# Designing a minibinder for a Clostridium type II secretion protein E domain

The target was a bacterial type II secretion system protein E domain-containing protein from Clostridium chromiireducens.

Target sequence: MKEYKIEDVDLKIAKSLKREICEKYKIVPIGEDANSIIVLSIEDSQEANDYLKFIYNKNVSVVKIEESNYEHLKNIIFGEENRDLQDVIIFNAIDKKASDIHFEPQGNCIYVRYRINGSLVVVHKIDFNEYTSLVSRIKIKANMDITEKRRPQDGKIIVDYNDLKYDLRISSIPVVYGELLDF

Starting minibinder: MTIKEIKEMFEKMNPEEQEKRLNEILEEFPNAGDKEHKYYMKLFAELSPFTSGGLILFIRPKKEGEEQ

In silico complex, binder last:
């Protein structure tokens, strides 16, 4: 029985299958090797496997996931709920009782980490376009300057979730990428 | 150590040393209390010349019932 990790998801592969197909079969491709495409699925479907073999011209390796995890991953991959992406990440953090949410550039993507019981855990991976949009939307909601990228800023957002109000403190901190910032 | 002294230390470091030290300070920041928050924000402002312009967002949920 295989398990998946968020940092193992290849976003290019995940976005290569149309949303409609992912929703029809309740699947998400997450990676590939020379002989196989690796697919997360809520349940086995021979129709889905046959379709994927045809599309990718590779064997299909299926890993089972729970529906709630599938829904979270689907929402992140397809971006059509981009203005709700911050809600997905924030509400999931509240559910997991995280004390912090970090958005950290790592190579060609952004890692989302939660601090749970004092330890940072990677829980999501998003691309730079999604990150840029998300940062701007959070800064606007927190009444921060979206054009200021070289100085630290503070802000605050109030969210309603499960009939409770959460007061979120937002801090934006400039960081060094090293060579990754040489676009 | 004062913020000025930390900045002077950064000026003497090579880029690899600067990145390592900045990451250490970034690891300290989430554990800082409200009293130390202003100190870190000022520190990051003074250290901005040593950054290459990336951005990290820290989002800290406030528990129900807590007051500012």
């Amino acid at each position: 029985m295989k398990e998946y990790k968020i940092e193992d998801v290849d976003l290019k592969i995940a976005k290569s299958l149309k949303r409609e197909i992912c929703e029809k079969y309740k699947i998400v491709p997450i990676g590939e090797d020379a002989n196989s495409i690796i697919v997360l699925s809520i349940e086995d479907s021979q129709e889905a496997n046959d379709y994927l073999k045809f599309i990718y011209n590779k064997n299909v390796s299926v890993v089972k996931i729970e529906e709630s995890n599938y829904e979270h991953l689907k929402n992140i991959i397809f971006g059509e709920e981009n203005r709700d992406l911050q809600d997905v990440i924030i509400f999931n953090a509240i559910d997991k009782k995280a004390s912090d949410i970090h958005f950290e550039p790592q190579g060609n993507c952004i890692y989302v980490r939660y601090r749970i019981n004092g330890s940072l855990v990677v829980v999501h991976k998003i691309d730079f376009n999604e990150y840029t949009s998300l940062v701007s939307r959070i800064k606007i909601k927190a009444n921060m300057d979206i054009t200021e990228k070289r100085r630290p800023q503070d802000g605050k957002i109030i969210v309603d979730y499960n009939d409770l109000k959460y007061d979120l403190r937002i801090s934006s901190i400039p960081v060094v990428y090293g060579e990754l910032l040489d676009f | 150590m004062t913020i000025k002294e930390i900045k002077e230390m950064f000026e003497k470091m090579n880029p690899e040393e600067q990145e390592k030290r900045l990451n250490e300070i970034l690891e300290e920041f989430p554990n800082a209390g409200d009293k130390e928050h202003k100190y870190y924000m000022k520190l990051f402002a003074e250290l901005s010349p040593f950054t290459s312009g990336g951005l990290i967002l820290f989002i800290r949920p406030k528990k129900e019932g807590e007051e500012q």

Every structure and binding outcome described here was predicted by computation rather than measured.

Trial 1. Glutamate in place of the binder's Gly54 left predicted binding about unchanged. This loop position kept its backbone hydrogen bond to target Val175, and the new side chain rested against target Tyr177. Nearby, binder Thr51 and Ser52 gained hydrogen bonds to target Arg150 and Val175. The extra contacts brought no clear benefit, and the starting design remained the template, the base for further mutations.

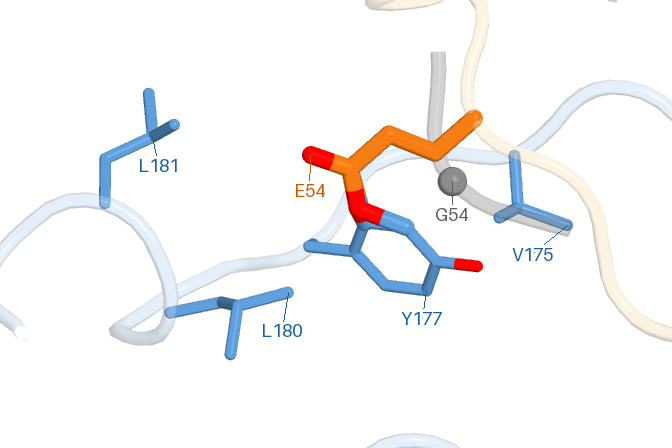
Glutamate in place of binder Gly54, near Val175 and Tyr177, with the old residue in gray, the new one in orange and target residues in blue. Throughout, dashed lines are the polar contacts of just the one model drawn; some don't hold up in repeat predictions, and the text doesn't count them.

Trial 2. Three mutations went in together: glutamate in place of Ala45, glutamate in place of Gly54 and isoleucine in place of Pro61. Predicted binding improved. Glu45, in the binder's third helix, kept alanine's contact with target Pro152 and added a salt bridge to Arg151. In the binder's strand, Pro61 had touched target Leu168; Ile61 also reached Ile101 and Ser99 and formed a backbone hydrogen bond with the latter, plausibly because it has the amide hydrogen that proline lacks. Glu54 had done little alone, so the gain probably came from the other two, though their shares could not be separated. All three entered the template.

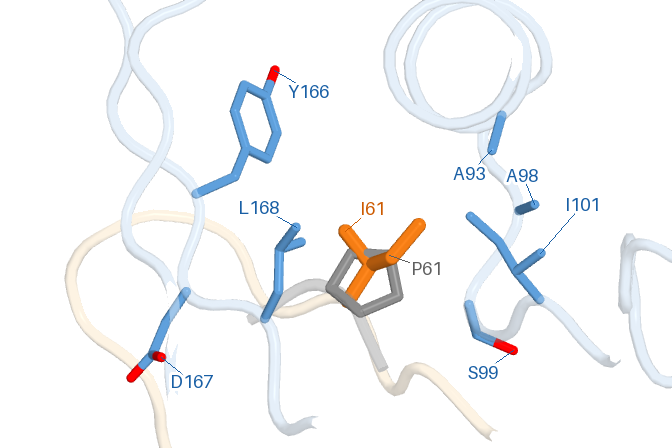
Isoleucine in place of binder Pro61, with target Ser99, Ile101 and Leu168.

Trial 3. With valine in place of Phe58, in the binder's strand, predicted binding was weaker. Phenylalanine had lain against both His102 and Ile173 of the target. Valine kept the His102 contact and the backbone hydrogen bond to Ser171 but fell short of Ile173, and binder hydrogen bonds to target Arg115 and Arg150 disappeared. Valine suits strands well, yet it was probably too small to fill this space. Phe58 stayed.

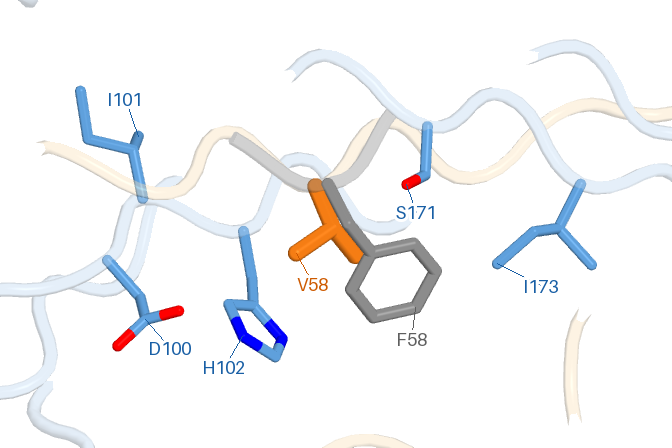
Valine in place of binder Phe58, with target His102, Ser171 and Ile173.

Trial 4. Glutamine in place of Met41 reduced predicted binding. From the binder's third helix, methionine had stretched across target Pro152, Gln153 and Asp154. The variant could not be placed reliably, so its contacts are unknown. A polar amide may be a poor substitute for a flexible, nonpolar side chain pressed against the target. The template kept methionine.

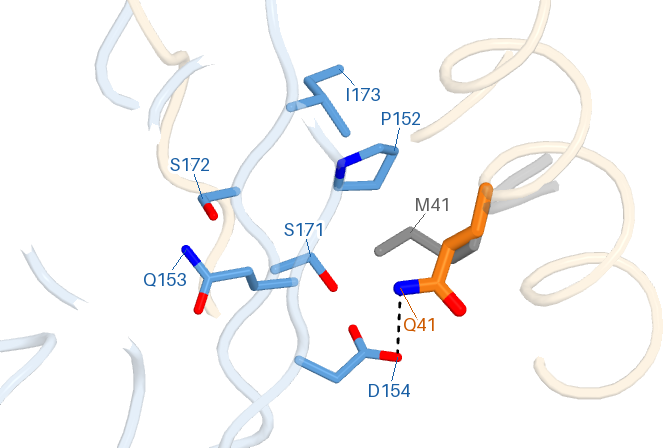
Glutamine in place of binder Met41, with target Pro152, Gln153 and Asp154.

Trial 5. The modelled interface deteriorated with leucine in place of the binder's Phe58. No trustworthy binding arrangement emerged to compare with phenylalanine's contacts at target His102 and Ile173. Together with the valine result, this suggested that hydrophobicity alone was not enough and that the ring's size or flat shape mattered. Phenylalanine was again retained.

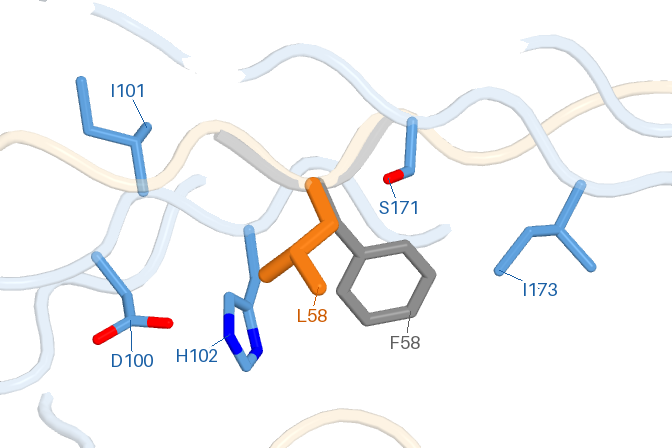
Leucine in place of binder Phe58, with target His102, Ser171 and Ile173.

Trial 6. Tyrosine in place of Ser48, in the binder's third helix, made little difference to predicted binding. Serine had hydrogen-bonded to target Arg150, whereas tyrosine gave up those bonds and leaned against Arg150 and Pro174. The trade of polar bonds for surface contact seemed roughly even, and the template stayed as it was.

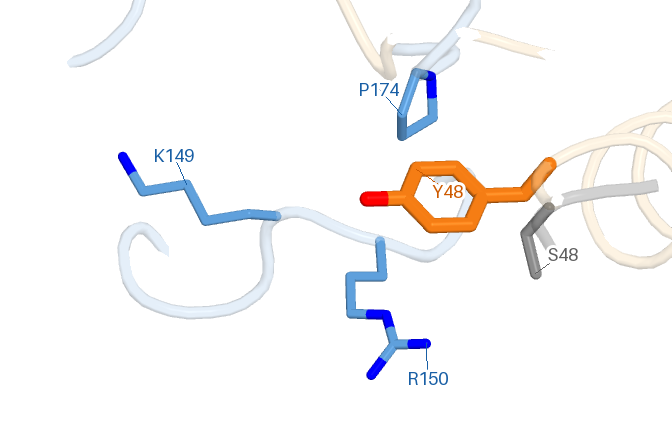
Tyrosine in place of binder Ser48, with target Arg150 and Pro174.

Trial 7. Tyrosine in place of Leu22, in the binder's second helix, made predicted binding stronger. Leucine had only grazed target Val175 and Val176. Tyrosine settled against Val176 and hydrogen-bonded to the backbone of target Pro174, so its longer reach and hydroxyl group probably both suited the site. The gain came even though binder Leu26 lost contact with Val175, and Ser48 and Thr51 lost backbone hydrogen bonds to target Arg150. Tyr22 joined the template.

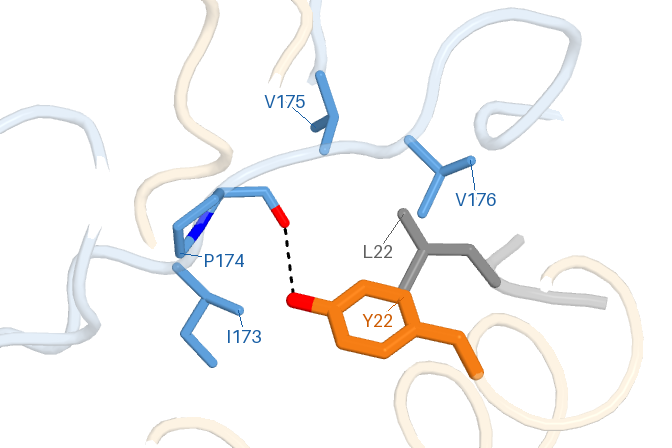
Tyrosine in place of binder Leu22, with target Pro174, Val175 and Val176.

Trial 8. Isoleucine in place of Tyr22, leucine in place of Asn23 and leucine in place of Phe50 together reduced predicted binding. Ile22 still met target Val176 but lost the hydrogen bond to Pro174. Leu23 gave up asparagine's faint contact with target Leu180, while Leu50 brushed Val176, where phenylalanine had made no lasting contact. Binder His37 also lost a hydrogen bond to target Arg169. Removing the tyrosine hydroxyl was a plausible cause, but no single mutation could be blamed, and none was kept.

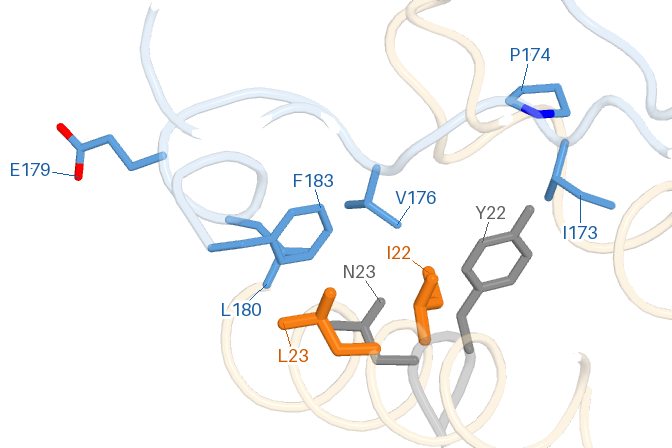
Isoleucine in place of binder Tyr22 and leucine in place of Asn23, with target Pro174, Val176 and Leu180.

Trial 9. Predicted binding was essentially unchanged by aspartate in place of Glu27. Neither side chain at this position in the binder's second helix held a persistent contact with the target. Shortening it while keeping its charge apparently disturbed little, and Glu27 remained in the template.

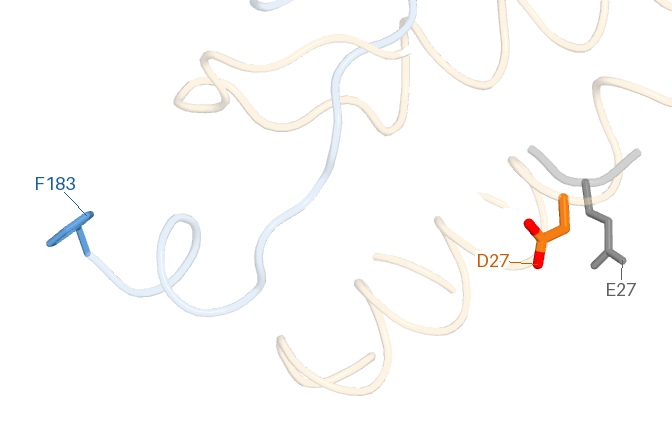
Aspartate in place of binder Glu27, with target Phe183.

Trial 10. Tryptophan in place of Asp34, in the binder's third helix, weakened predicted binding. Aspartate had formed a salt bridge with target Arg169, which tryptophan could only lie against. Binder His37 lost its hydrogen bond to the same arginine, and the binder's strand lost contacts with target Asp100 and Ile101. A compact counter-charge appeared to suit Arg169 better than a bulky ring, so Asp34 stayed.

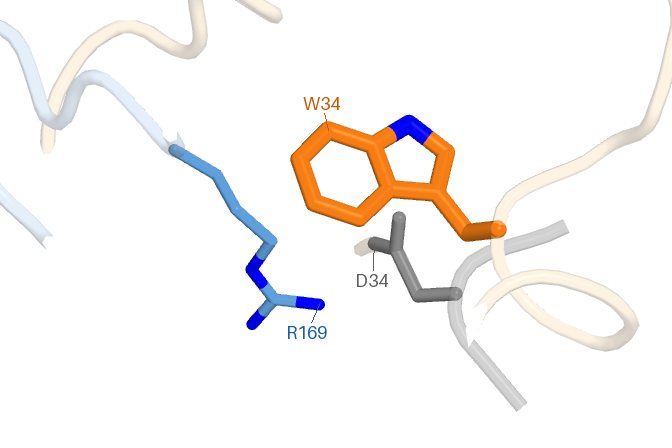
Tryptophan in place of binder Asp34, with target Arg169.

Trial 11. With tyrosine in place of Pro30, in the binder's second helix, the modelled interface improved greatly. Proline had simply touched target His102; tyrosine kept that contact and added a hydrogen bond to Glu104. Farther away, binder Phe10, Pro15 and Glu19 gained contacts with target Val176, Gly178 and Tyr177, respectively, while Phe58 lost touch with target Ile173 and Arg60 lost some contact with Asp100. Besides supplying a hydroxyl partner for the glutamate, replacing a helix-disrupting proline may have let the binder's helices settle differently. This design became the template.

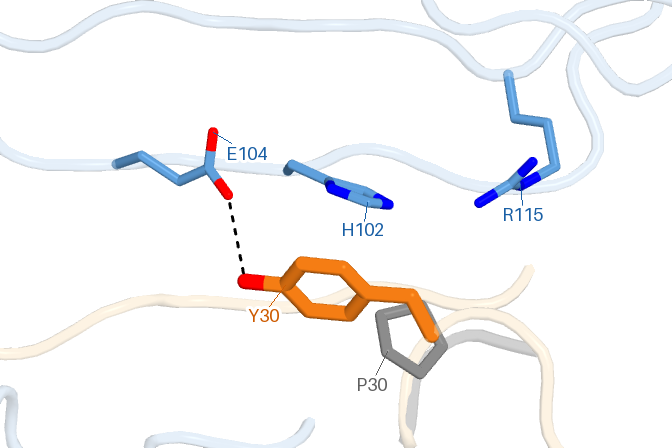
Tyrosine in place of binder Pro30, with target His102, Glu104 and Arg115.

Trial 12. Valine in place of Phe50, at the end of the binder's third helix, reduced predicted binding. Phenylalanine had only skimmed target Val176, and valine made no regular contact, so direct interactions hardly explained the result. However, binder Phe10 came away from Val176, and Tyr22 and Thr51 from Val175, although Pro15 and Glu54 gained contacts. The ring may have supported the binder's shape around this target loop. It was retained.

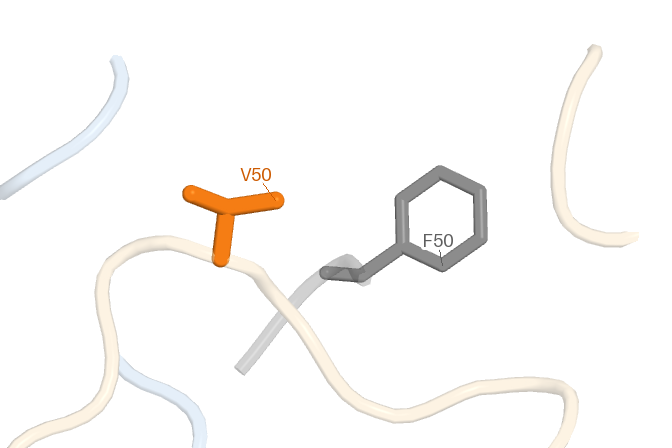
Valine in place of binder Phe50, with the old binder laid onto the new pose and no target residue close enough to draw.

Trial 13. Predicted binding was weaker with histidine in place of Phe10, in the binder's first helix. Phenylalanine had covered target Val176, but histidine found no stable partner. Binder Tyr22, Thr51 and Ser52 also lost interactions with target Val175, and the gains, including a salt bridge from binder Glu27 to target Arg113, did not compensate. The smaller, more polar ring was probably a poorer match for this nonpolar patch. Phe10 stayed.

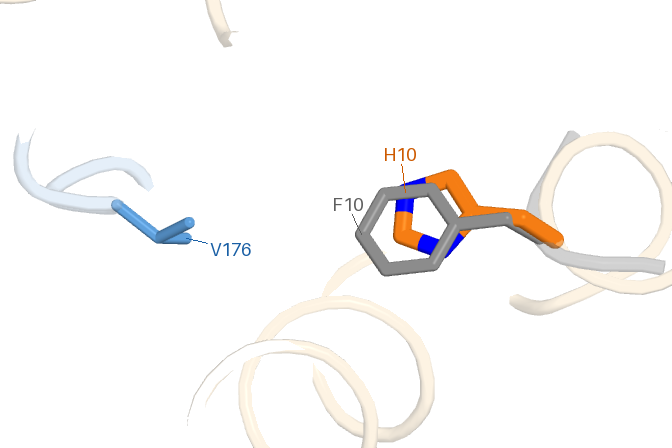
Histidine in place of binder Phe10, with target Val176.

Trial 14. Tryptophan in place of Arg60, in the binder's strand, made the modelled interface deteriorate sharply. Arginine had formed a salt bridge with target Asp100, despite sitting near the like charge of target Arg169. Tryptophan kept the backbone hydrogen bond and contact with Arg169 but lost the salt bridge, and distant contacts with target Val176 and Gly178 also vanished. The charge pair was probably worth more than any repulsion it brought, though tryptophan's bulk may have contributed. The template kept arginine.

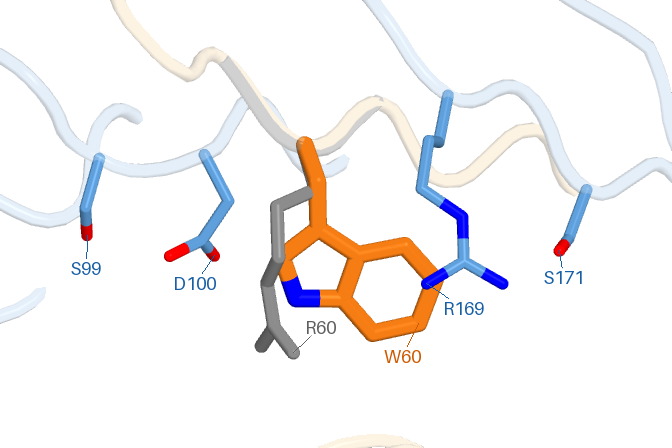
Tryptophan in place of binder Arg60, with target Asp100 and Arg169.

Trial 15. Threonine in place of Phe44, in the binder's third helix, reduced predicted binding. Phenylalanine had spanned target Pro152 and Ile173, whereas threonine reached only Ile173. Binder Met41, Ile59 and Ile61 also lost contacts with target Ser171, Ile101 and Ile94, respectively. A small polar residue probably left this hydrophobic space underfilled, and the mutation was dropped.

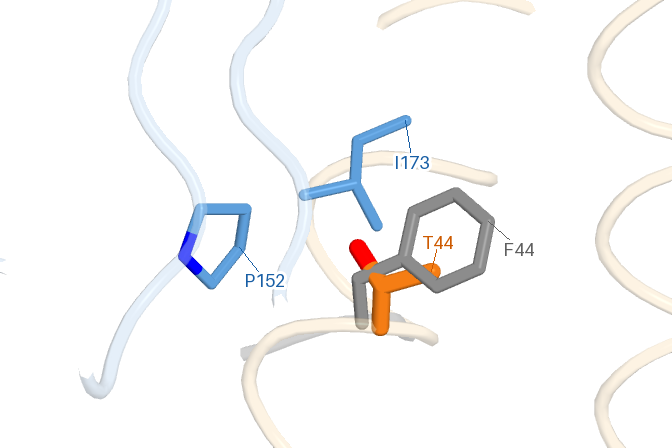
Threonine in place of binder Phe44, with target Pro152 and Ile173.

The best design overall came from trial 11 and carried Tyr22, Tyr30, Glu45, Glu54 and Ile61. Its interface was modelled with confidence, and its predicted binding was far stronger than the starting design's.

Final minibinder: MTIKEIKEMFEKMNPEEQEKRYNEILEEFYNAGDKEHKYYMKLFEELSPFTSGELILFIRIKKEGEEQ

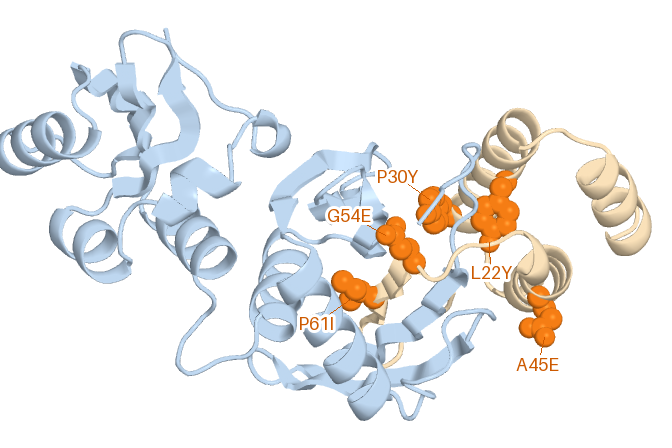
The final complex, with the target in pale blue, the binder in pale orange and side chains that differ from the start as orange spheres.

For this target, the predictions favor a binder strand that hydrogen-bonds to two target strands at once, Ser99 to Phe103 on one side and Asp167 to Ile173 on the other. Binder Leu57, Ile59 and Ile61 supply nonpolar side chains to a surface that includes target Ile101, Phe103 and Leu168. Position 58 does best with phenylalanine beside target His102.

Around that strand, the models favor tyrosines at binder positions 22 and 30, hydrogen-bonded to the target's Pro174 backbone and Glu104. They prefer large nonpolar side chains at 41 and 44 over target Pro152, and phenylalanines at 10 and 50 near target Val176. Charges should be complementary: binder Arg60 with target Asp100, Asp34 with Arg169 and, less certainly, Glu45 with Arg151. Binder positions 27, 48 and 54 tolerated the substitutions tried. The predictions argue against prolines at 30 and probably 61, against smaller or more polar residues at the hydrophobic positions, and against trading a salt bridge for tryptophan's bulk.